A glutamate near the end of a helix marked the site on the target, the bacterial conjugal transfer protein TraD. The starting design, a 72-residue helical minibinder, met both its backbone and its charged side chain, and also lay across the adjoining loop and a neighbouring helix.

Target sequence: MMHKFELTSRTARKARTRSLIQIGSLAAKSGLLETFGIILGEDLQKSPQMKEPAAALFKGFLVLEKMARSEDVLSLWARHGLAELRKKVT

Starting design: SISPALREILEDPKKRRSAKRAARNNQKAVREYYREEMKDASSPEERRELRESVRNIMEASERQLRAARAFE

Co-folded model of the target and the binder:
């Protein structure tokens, strides 16, 4: 029987990994990776061909963060995002 | 239609080969993740959400592999 601390740490680690995968899944679903030239499976920090795509993506994240600070923007994006996620891919 | 950023990578044979290998390795890694996570999935909804997340990631790599073949 696993020690309670070990089980709790394992559960937390799995939840964090799952969240990171889900974030990547959203990026993949949106087409963002193709737009920025991000190749999943490449090391984004070490691969020479990913250096510029990753830097561009990071700048995009900074712009996204700045826009999302507005309370009205987040509410609007949540409504529209939920609608987009309900659409089925054919 | 292929973005300019992706086209620049795929037009170069060396970069294209690296990108294809990376995409295939990603699909393998995601498949392994899916198998392990399904062992612990406890509800139909949890299984459905895991499949969708994995599918989106798998399909992104598949689109990139397909795009790469267009330059060969």
């Amino acid at each position: 029987m696993m020690h309670k601390f070990e089980l709790t740490s394992r559960t937390a680690r799995k939840a964090r990994t799952r969240s990171l995968i889900q974030i990547g899944s959203l990026a993949a679903k949106s087409g963002l990776l193709e737009t920025f030239g991000i190749i999943l499976g490449e090391d984004l920090q070490k691969s020479p061909q990913m250096k510029e795509p990753a830097a561009a993506l990071f700048k995009g994240f900074l712009v996204l963060e700045k826009m999302a600070r507005s309370e009205d923007v987040l509410s609007l994006w949540a409504r529209h995002g939920l609608a987009e996620l309900r659409k089925k891919v054919t | 239609s292929i973005s300019p950023a992706l086209r620049e990578i795929l037009e170069d044979p060396k970069k294209r080969r690296s990108a294809k290998r990376a995409a295939r390795n990603n699909q393998k890694a995601v498949r392994e993740y899916y198998r392990e996570e399904m062992k612990d999935a406890s509800s139909p909804e949890e299984r459905r959400e895991l499949r969708e997340s994995v599918r989106n990631i798998m399909e992104a790599s598949e689109r990139q592999l397909r795009a790469a073949r267009a330059f060969e």

No experiment stands behind these structures or binding outcomes; all were computed.

## Round 1: Ala23

Basically, leucine in place of the binder's Ala23 pushed predicted binding upward. The alanine, in the second helix, had only grazed the target's Leu40. Leucine packed against both Ile39 and Leu40, probably burying more of this hydrophobic loop, and the binder's Gln64 gained a hydrogen bond to the Leu40 backbone. This variant became the working design.

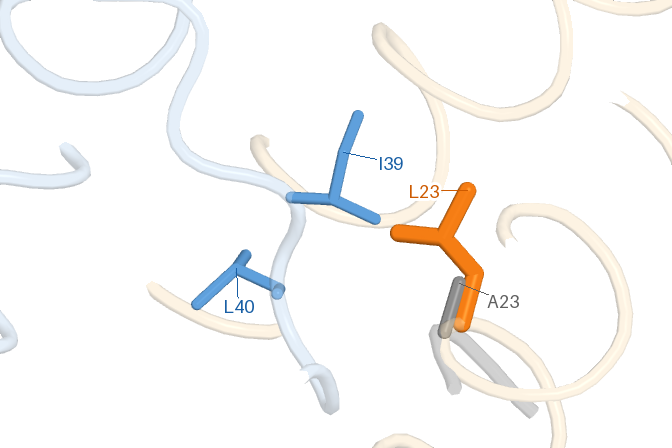
Leucine in place of Ala23 beside the target's Ile39 and Leu40, with the old side chain gray, the new one orange and target residues blue. Each close-up shows one of several predicted models, with close polar atoms joined by dashes; a bond that most other predictions lack is treated as absent in the text.

## Round 2: Ile9, Ala19 and Ala22

All told, the variant with valine in place of Ile9, lysine in place of Ala19 and phenylalanine in place of Ala22 was predicted to bind far more weakly. It had no reliable pose and was dropped. Ala19 had rested on the target's Ile39 and Ala22 on Gly41 and Glu42, while Ile9 made only light contact. The larger side chains may have crowded the loop, but no mutation could be blamed individually.

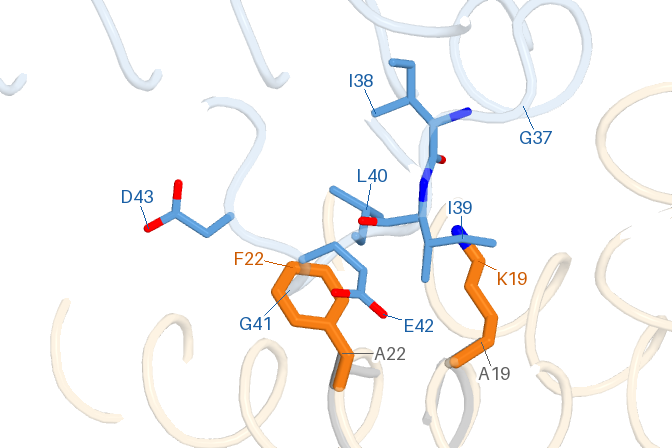
Phenylalanine in place of Ala22 and lysine in place of Ala19, overlaid on the earlier pose beside target residues Gly37 to Asp43.

## Round 3: Ala5, Leu23 and Ile57

With glycine in place of Ala5, valine in place of Leu23 and phenylalanine in place of Ile57, the modelled interaction was undermined. Valine scarcely reached the target's Ile39 and Leu40, and glycine lost the alanine's faint contacts. Phenylalanine spread beyond the target's Ser25 to Ile21, Gly24 and Ala28. Shortening position 23 was a plausible cost, though not isolated, and none of the mutations was kept.

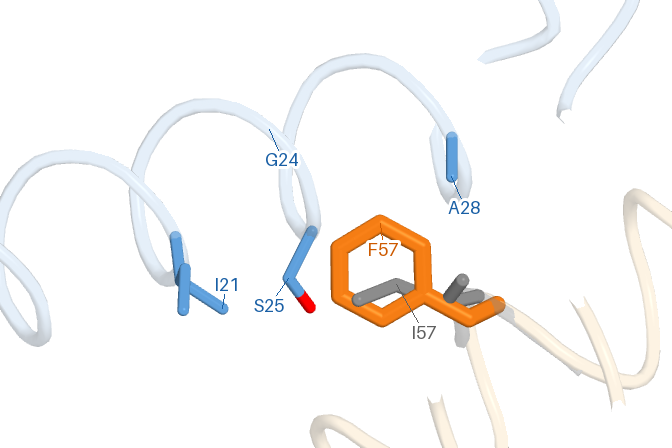
Phenylalanine in place of Ile57, with the target's Ile21, Gly24, Ser25 and Ala28.

## Round 4: Asn56

Here glutamate in place of Asn56 was examined. Predicted binding was diminished by it. In the third helix, the asparagine had hydrogen-bonded to the target's Ser25 and packed on Ser25 and Lys29. Glutamate kept the packing but exchanged the hydrogen bond for a salt bridge to Lys29. That bridge may not have repaid the cost of stripping water from a charged group. Asn56 stayed.

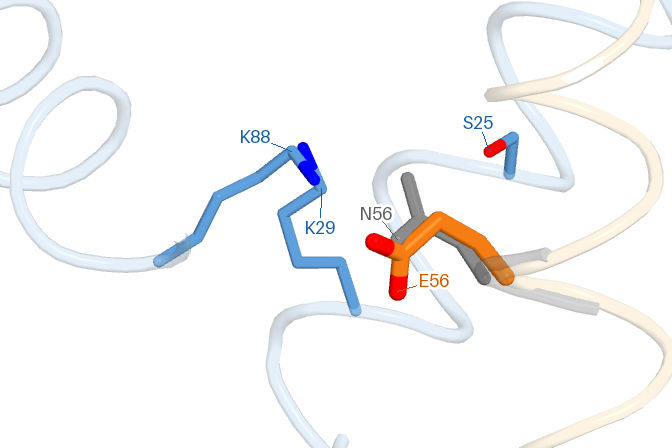
Glutamate in place of Asn56, with the target's Ser25, Lys29 and Lys88.

## Round 5: Glu52

Predicted affinity after putting phenylalanine in place of Glu52 was improved. The glutamate had only brushed the target's Ser25, whereas the ring packed on Lys29. Lysine has a long hydrocarbon stem, and covering it probably outweighed the loss of a hydrogen bond between the binder's Ser53 backbone and Ser25. Phe52 joined the working design.

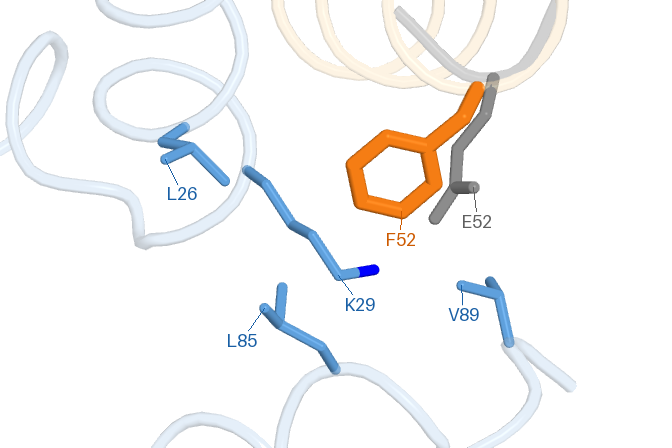
Phenylalanine in place of Glu52, with the target's Leu26, Lys29, Leu85 and Val89.

## Round 6: Ile9, Glu59 and Arg63

This variant carried alanine in place of Ile9, aspartate in place of Glu59 and glutamate in place of Arg63. The computed verdict was an impaired binder. Arg63 had formed a salt bridge with the target's Glu34 and a hydrogen bond to the Ala28 backbone. Glutamate lost both and set a negative charge beside Glu34, the likeliest cause, though untested alone. Ala9 packed on the target's Ile39, and Asp59 made no lasting contact. All were discarded.

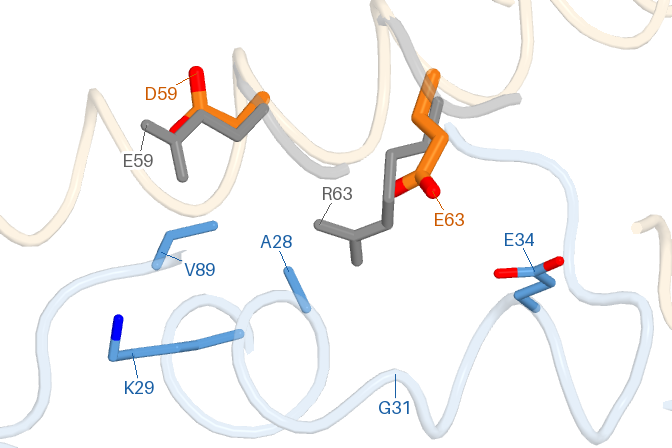
Glutamate in place of Arg63 and aspartate in place of Glu59, with the target's Ala28, Lys29, Gly31, Glu34 and Val89.

## Round 7: Ser53

Basically, alanine in place of Ser53 left predicted binding about where it was. Serine had lightly touched the target's Gln22 and Ser25, and alanine still skimmed Ser25. The hydroxyl apparently contributed little, and the working design was unchanged.

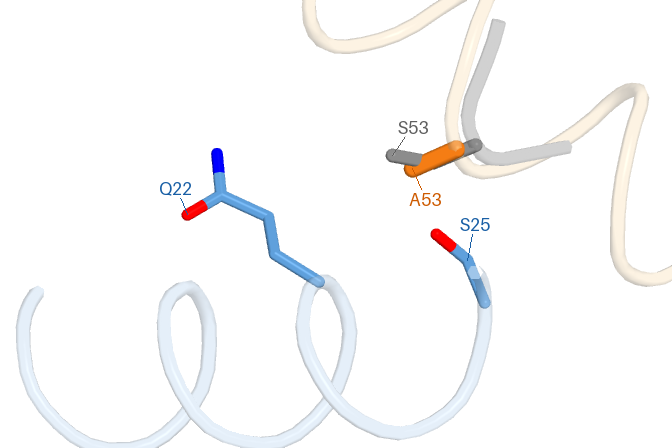
Alanine in place of Ser53, with the target's Gln22 and Ser25.

## Round 8: Ala70

All told, the variant with methionine in place of Ala70 bound much the same in the model. Neither residue, near the binder's C-terminus, held any contact with the target, so the longer side chain presumably had nothing to cover. It was not adopted.

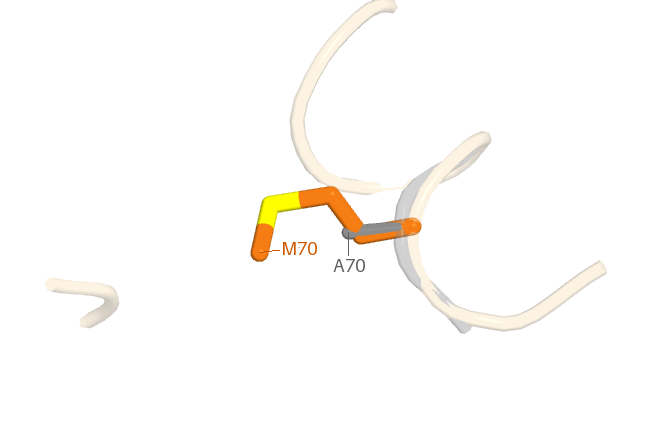
Methionine in place of Ala70, with no target residue near enough to draw.

## Round 9: Leu6, Glu49 and Glu59

With phenylalanine in place of Leu6, leucine in place of Glu49 and tyrosine in place of Glu59, the predicted interaction was weakened. Phe6, in the first helix, kept leucine's contact with the target's Glu34 and added Gly37 and Ile39. Leu49 and Tyr59 lost the glutamates' slight contacts with the target's Gln22 and Val89. These changes did not clearly explain the decline, and the variant was set aside.

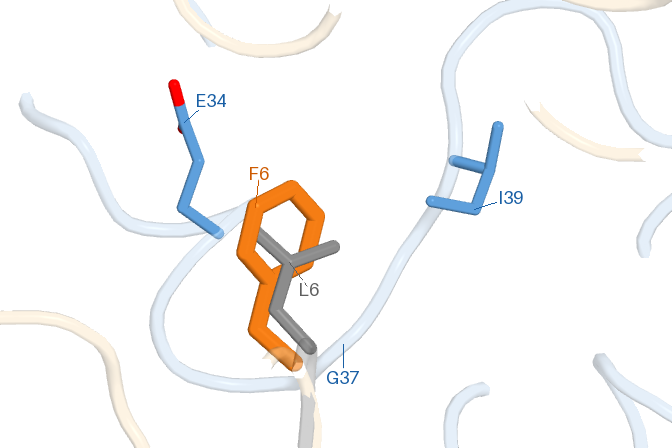
Phenylalanine in place of Leu6, with the target's Glu34, Gly37 and Ile39.

## Round 10: Asn26, Asp40 and Glu49

Here leucine in place of Asn26, glutamate in place of Asp40 and glycine in place of Glu49 were examined together. Predicted binding was enhanced. The binder's Leu26 covered the target's Leu40 and Gly41 as asparagine had, but with a nonpolar side chain likely better suited to them. Asp40 had no lasting contact in the working design, while the longer glutamate formed a salt bridge with the target's Lys14. Gly49 gave up a faint touch on the target's Gln22. The credit could not be divided, and all three were carried forward.

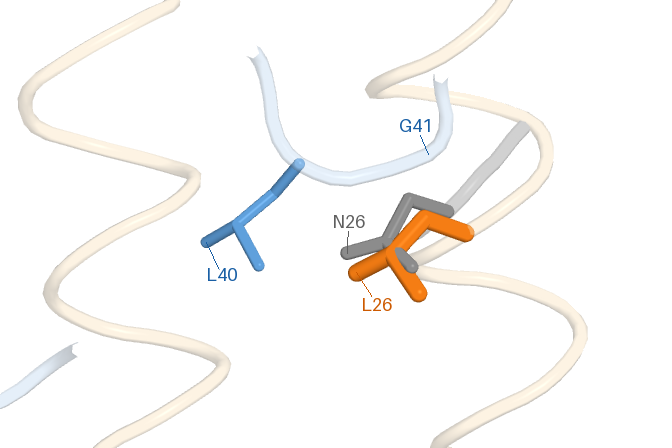
Leucine in place of Asn26, with the target's Leu40 and Gly41.

## Round 11: Ala22

Predicted affinity with tyrosine in place of Ala22 was reduced. Tyrosine packed on the same target residues, Gly41 and Glu42, but the binder's Ser18 lost its hydrogen bond to Glu42. Together with the phenylalanine variant of round 2, this suggested too little room for a ring against the loop. Ala22 was retained.

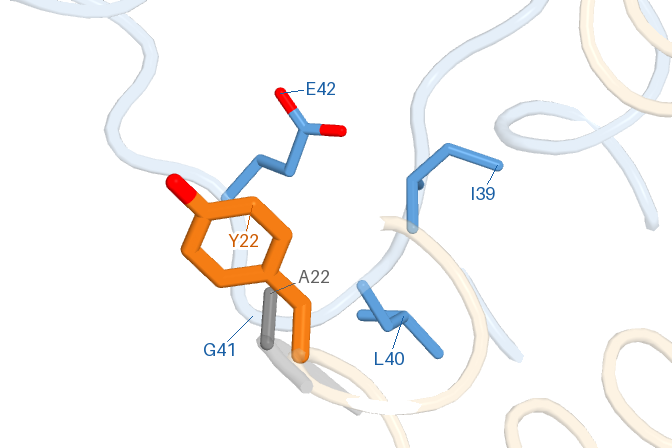
Tyrosine in place of Ala22, with target residues Ile39 to Glu42.

## Round 12: Ala41, Ser53 and Ala70

This variant had leucine in place of Ala41, alanine in place of Ser53 and methionine in place of Ala70. The computed verdict was a roughly equivalent binder. Leu41, in a binder loop, newly reached the target's Arg18, Ala53 packed on the target's Gln22, and Met70 stayed clear. The binder's Phe52, however, lost a contact it had by then with the target's Leu26. Gains and losses may have cancelled, and nothing was kept.

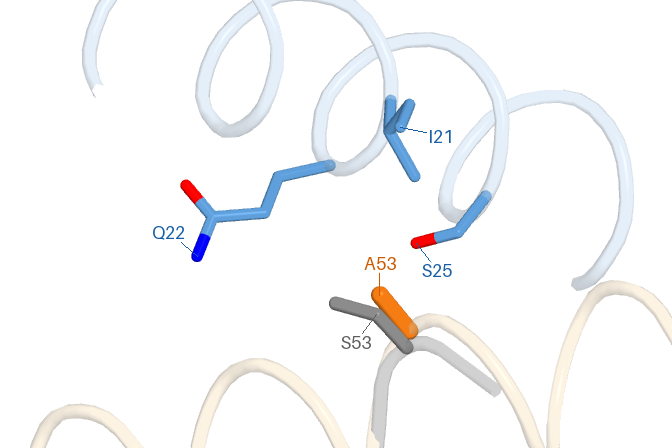
Alanine in place of Ser53, with the target's Ile21, Gln22 and Ser25.

## Round 13: Glu36

Basically, aspartate in place of Glu36 moved predicted binding in neither direction. The mutation preserved the charge at a second-helix position where neither side chain engaged the target. Glu36 remained.

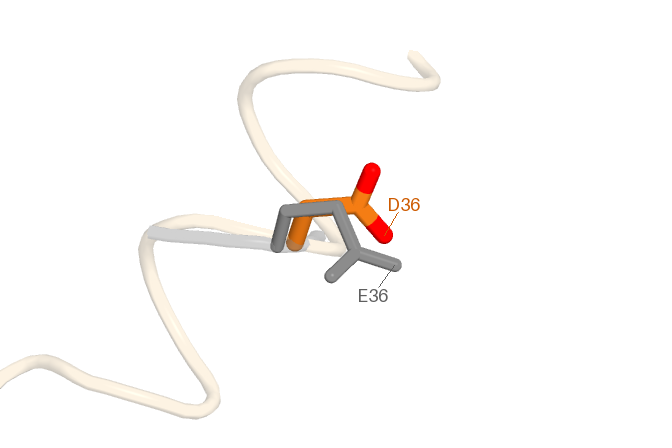
Aspartate in place of Glu36, with no target residue close enough to show.

## Round 14: Ser53

All told, alanine in place of Ser53, tried alone on the newer working design, made no real difference to modelled binding. As in round 7, light contact with the target's Gln22 and Ser25 shrank to Ser25 only. Serine stayed.

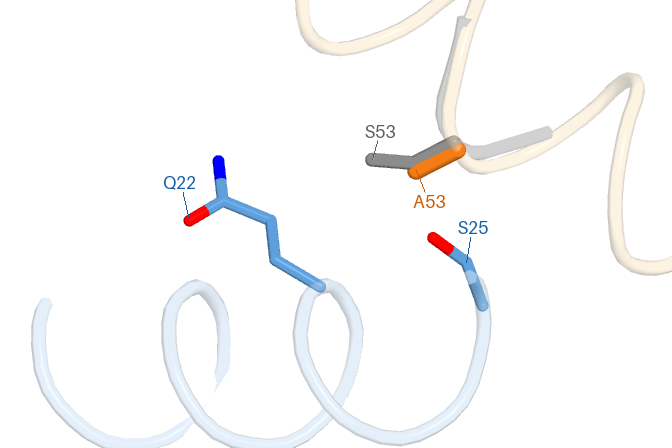
Alanine in place of Ser53, beside the target's Gln22 and Ser25.

## Round 15: Ser18, Leu23 and Phe52

With glutamate in place of Ser18, isoleucine in place of Leu23 and glutamate in place of Phe52, the modelled interaction was undermined. Glu18 kept serine's hydrogen bond to the target's Gln49 but faced Glu42 with a like charge instead of bonding to it. Ile23 packed on the target's Ile39 but no longer on Leu40. Glu52 gave up the ring's hold on the target's Leu26 and Lys29, undoing round 5. Each could have contributed, and none was kept.

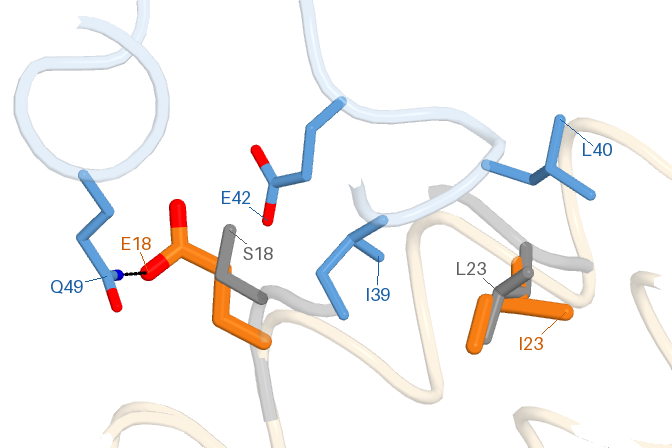
Glutamate in place of Ser18 and isoleucine in place of Leu23, with the target's Ile39, Leu40, Glu42 and Gln49.

## Round 16: Ala70

Here methionine in place of Ala70 was examined again. Predicted binding was essentially unaffected. The position still lay outside the interface with either side chain, and alanine was left in place.

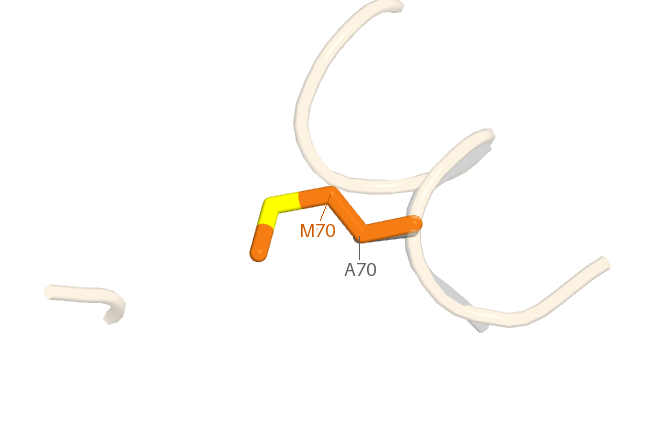
Methionine in place of Ala70, with no target residue within drawing range.

## Round 17: Gln64

Predicted affinity with glutamate in place of Gln64 was sharply reduced. Glutamine had packed on the target's Glu34 and hydrogen-bonded to the backbone of Ile38 and Leu40, whereas the variant found no dependable pose. Glutamate has nearly the same shape, but it cannot donate hydrogen bonds and would bring a negative charge near Glu34, which probably explained the loss. Gln64 stayed.

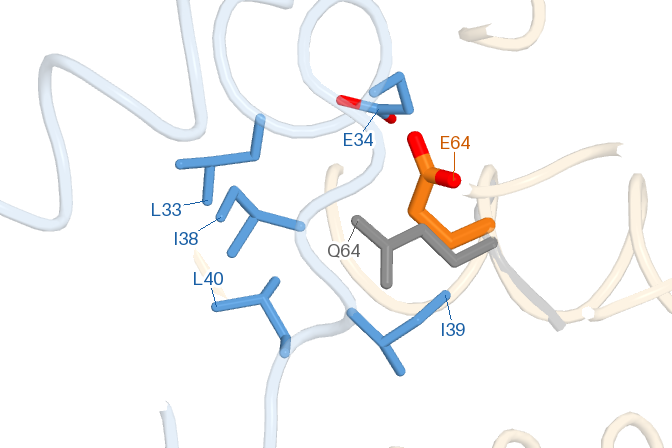
Glutamate in place of Gln64, overlaid on the earlier pose with the target's Leu33, Glu34, Ile38, Ile39 and Leu40.

## Round 18: Lys15, Glu40 and Ile57

This variant carried tyrosine in place of Lys15, valine in place of Glu40 and alanine in place of Ile57. The computed verdict was a severely impaired binder. Lys15 had packed on the target's Gln49, Glu40 had paired with Lys14, and Ile57 had rested on Ser25. The variant could not be placed with confidence, so the cause stayed unresolved, though valine could not have kept the salt bridge. It was discarded.

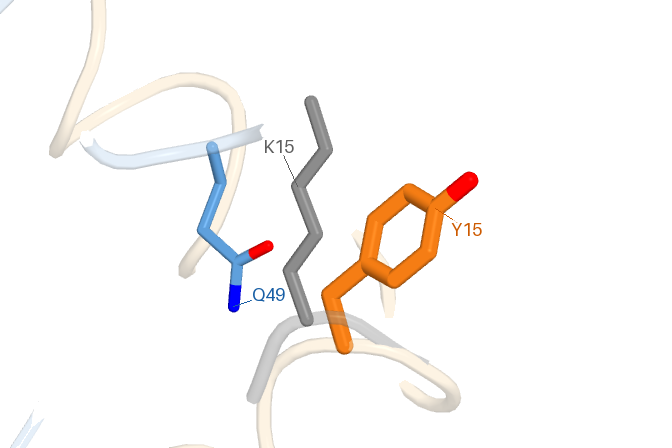
Tyrosine in place of Lys15, overlaid on the earlier pose with the target's Gln49.

## The final design and what the target wanted

The best design was that of round 10, which differed from the start by Leu23, Leu26, Glu40, Gly49 and Phe52. It was predicted to bind far better than the starting design, with a confidently modelled interface.

Final design: SISPALREILEDPKKRRSAKRALRNLQKAVREYYREEMKEASSPEERRGLRFSVRNIMEASERQLRAARAFE

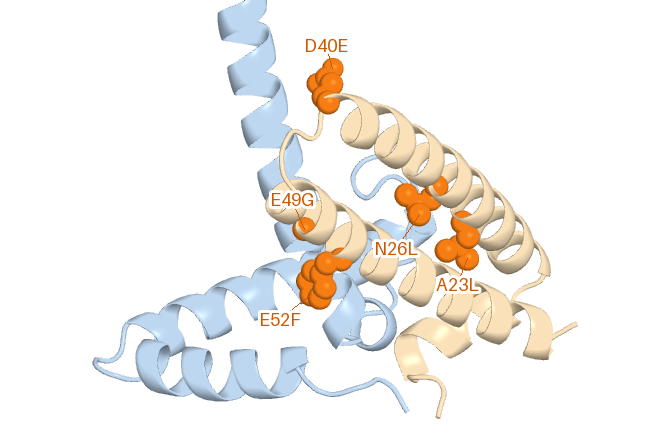
The final complex, with the target pale blue, the binder pale orange and side chains that differ from the start as orange spheres.

The predictions favored nonpolar cover for the target's Ile39 to Gly41 loop, from leucine at binder position 23 and probably at 26, beside small residues at 19 and 22. They favored an aromatic ring at 52 over the target's Leu26 and Lys29, with neutral Asn56 nearby and Ile57 on the target's Ser25. Among polar contacts, the clearest need was for glutamine at 64, bonding to the loop backbone. Arg63 against the target's Glu34, Ser18 against Glu42 and Glu40 against Lys14 also appeared useful, though none was tested alone.

The predictions disfavored negative charge at binder positions 56 and 64, and probably at 18 and 63, along with rings at 22 and, less certainly, valine or isoleucine at 23. Positions 36, 53 and 70 tolerated the mutations tried. Extra contacts or a new salt bridge did not by themselves ensure better predicted binding.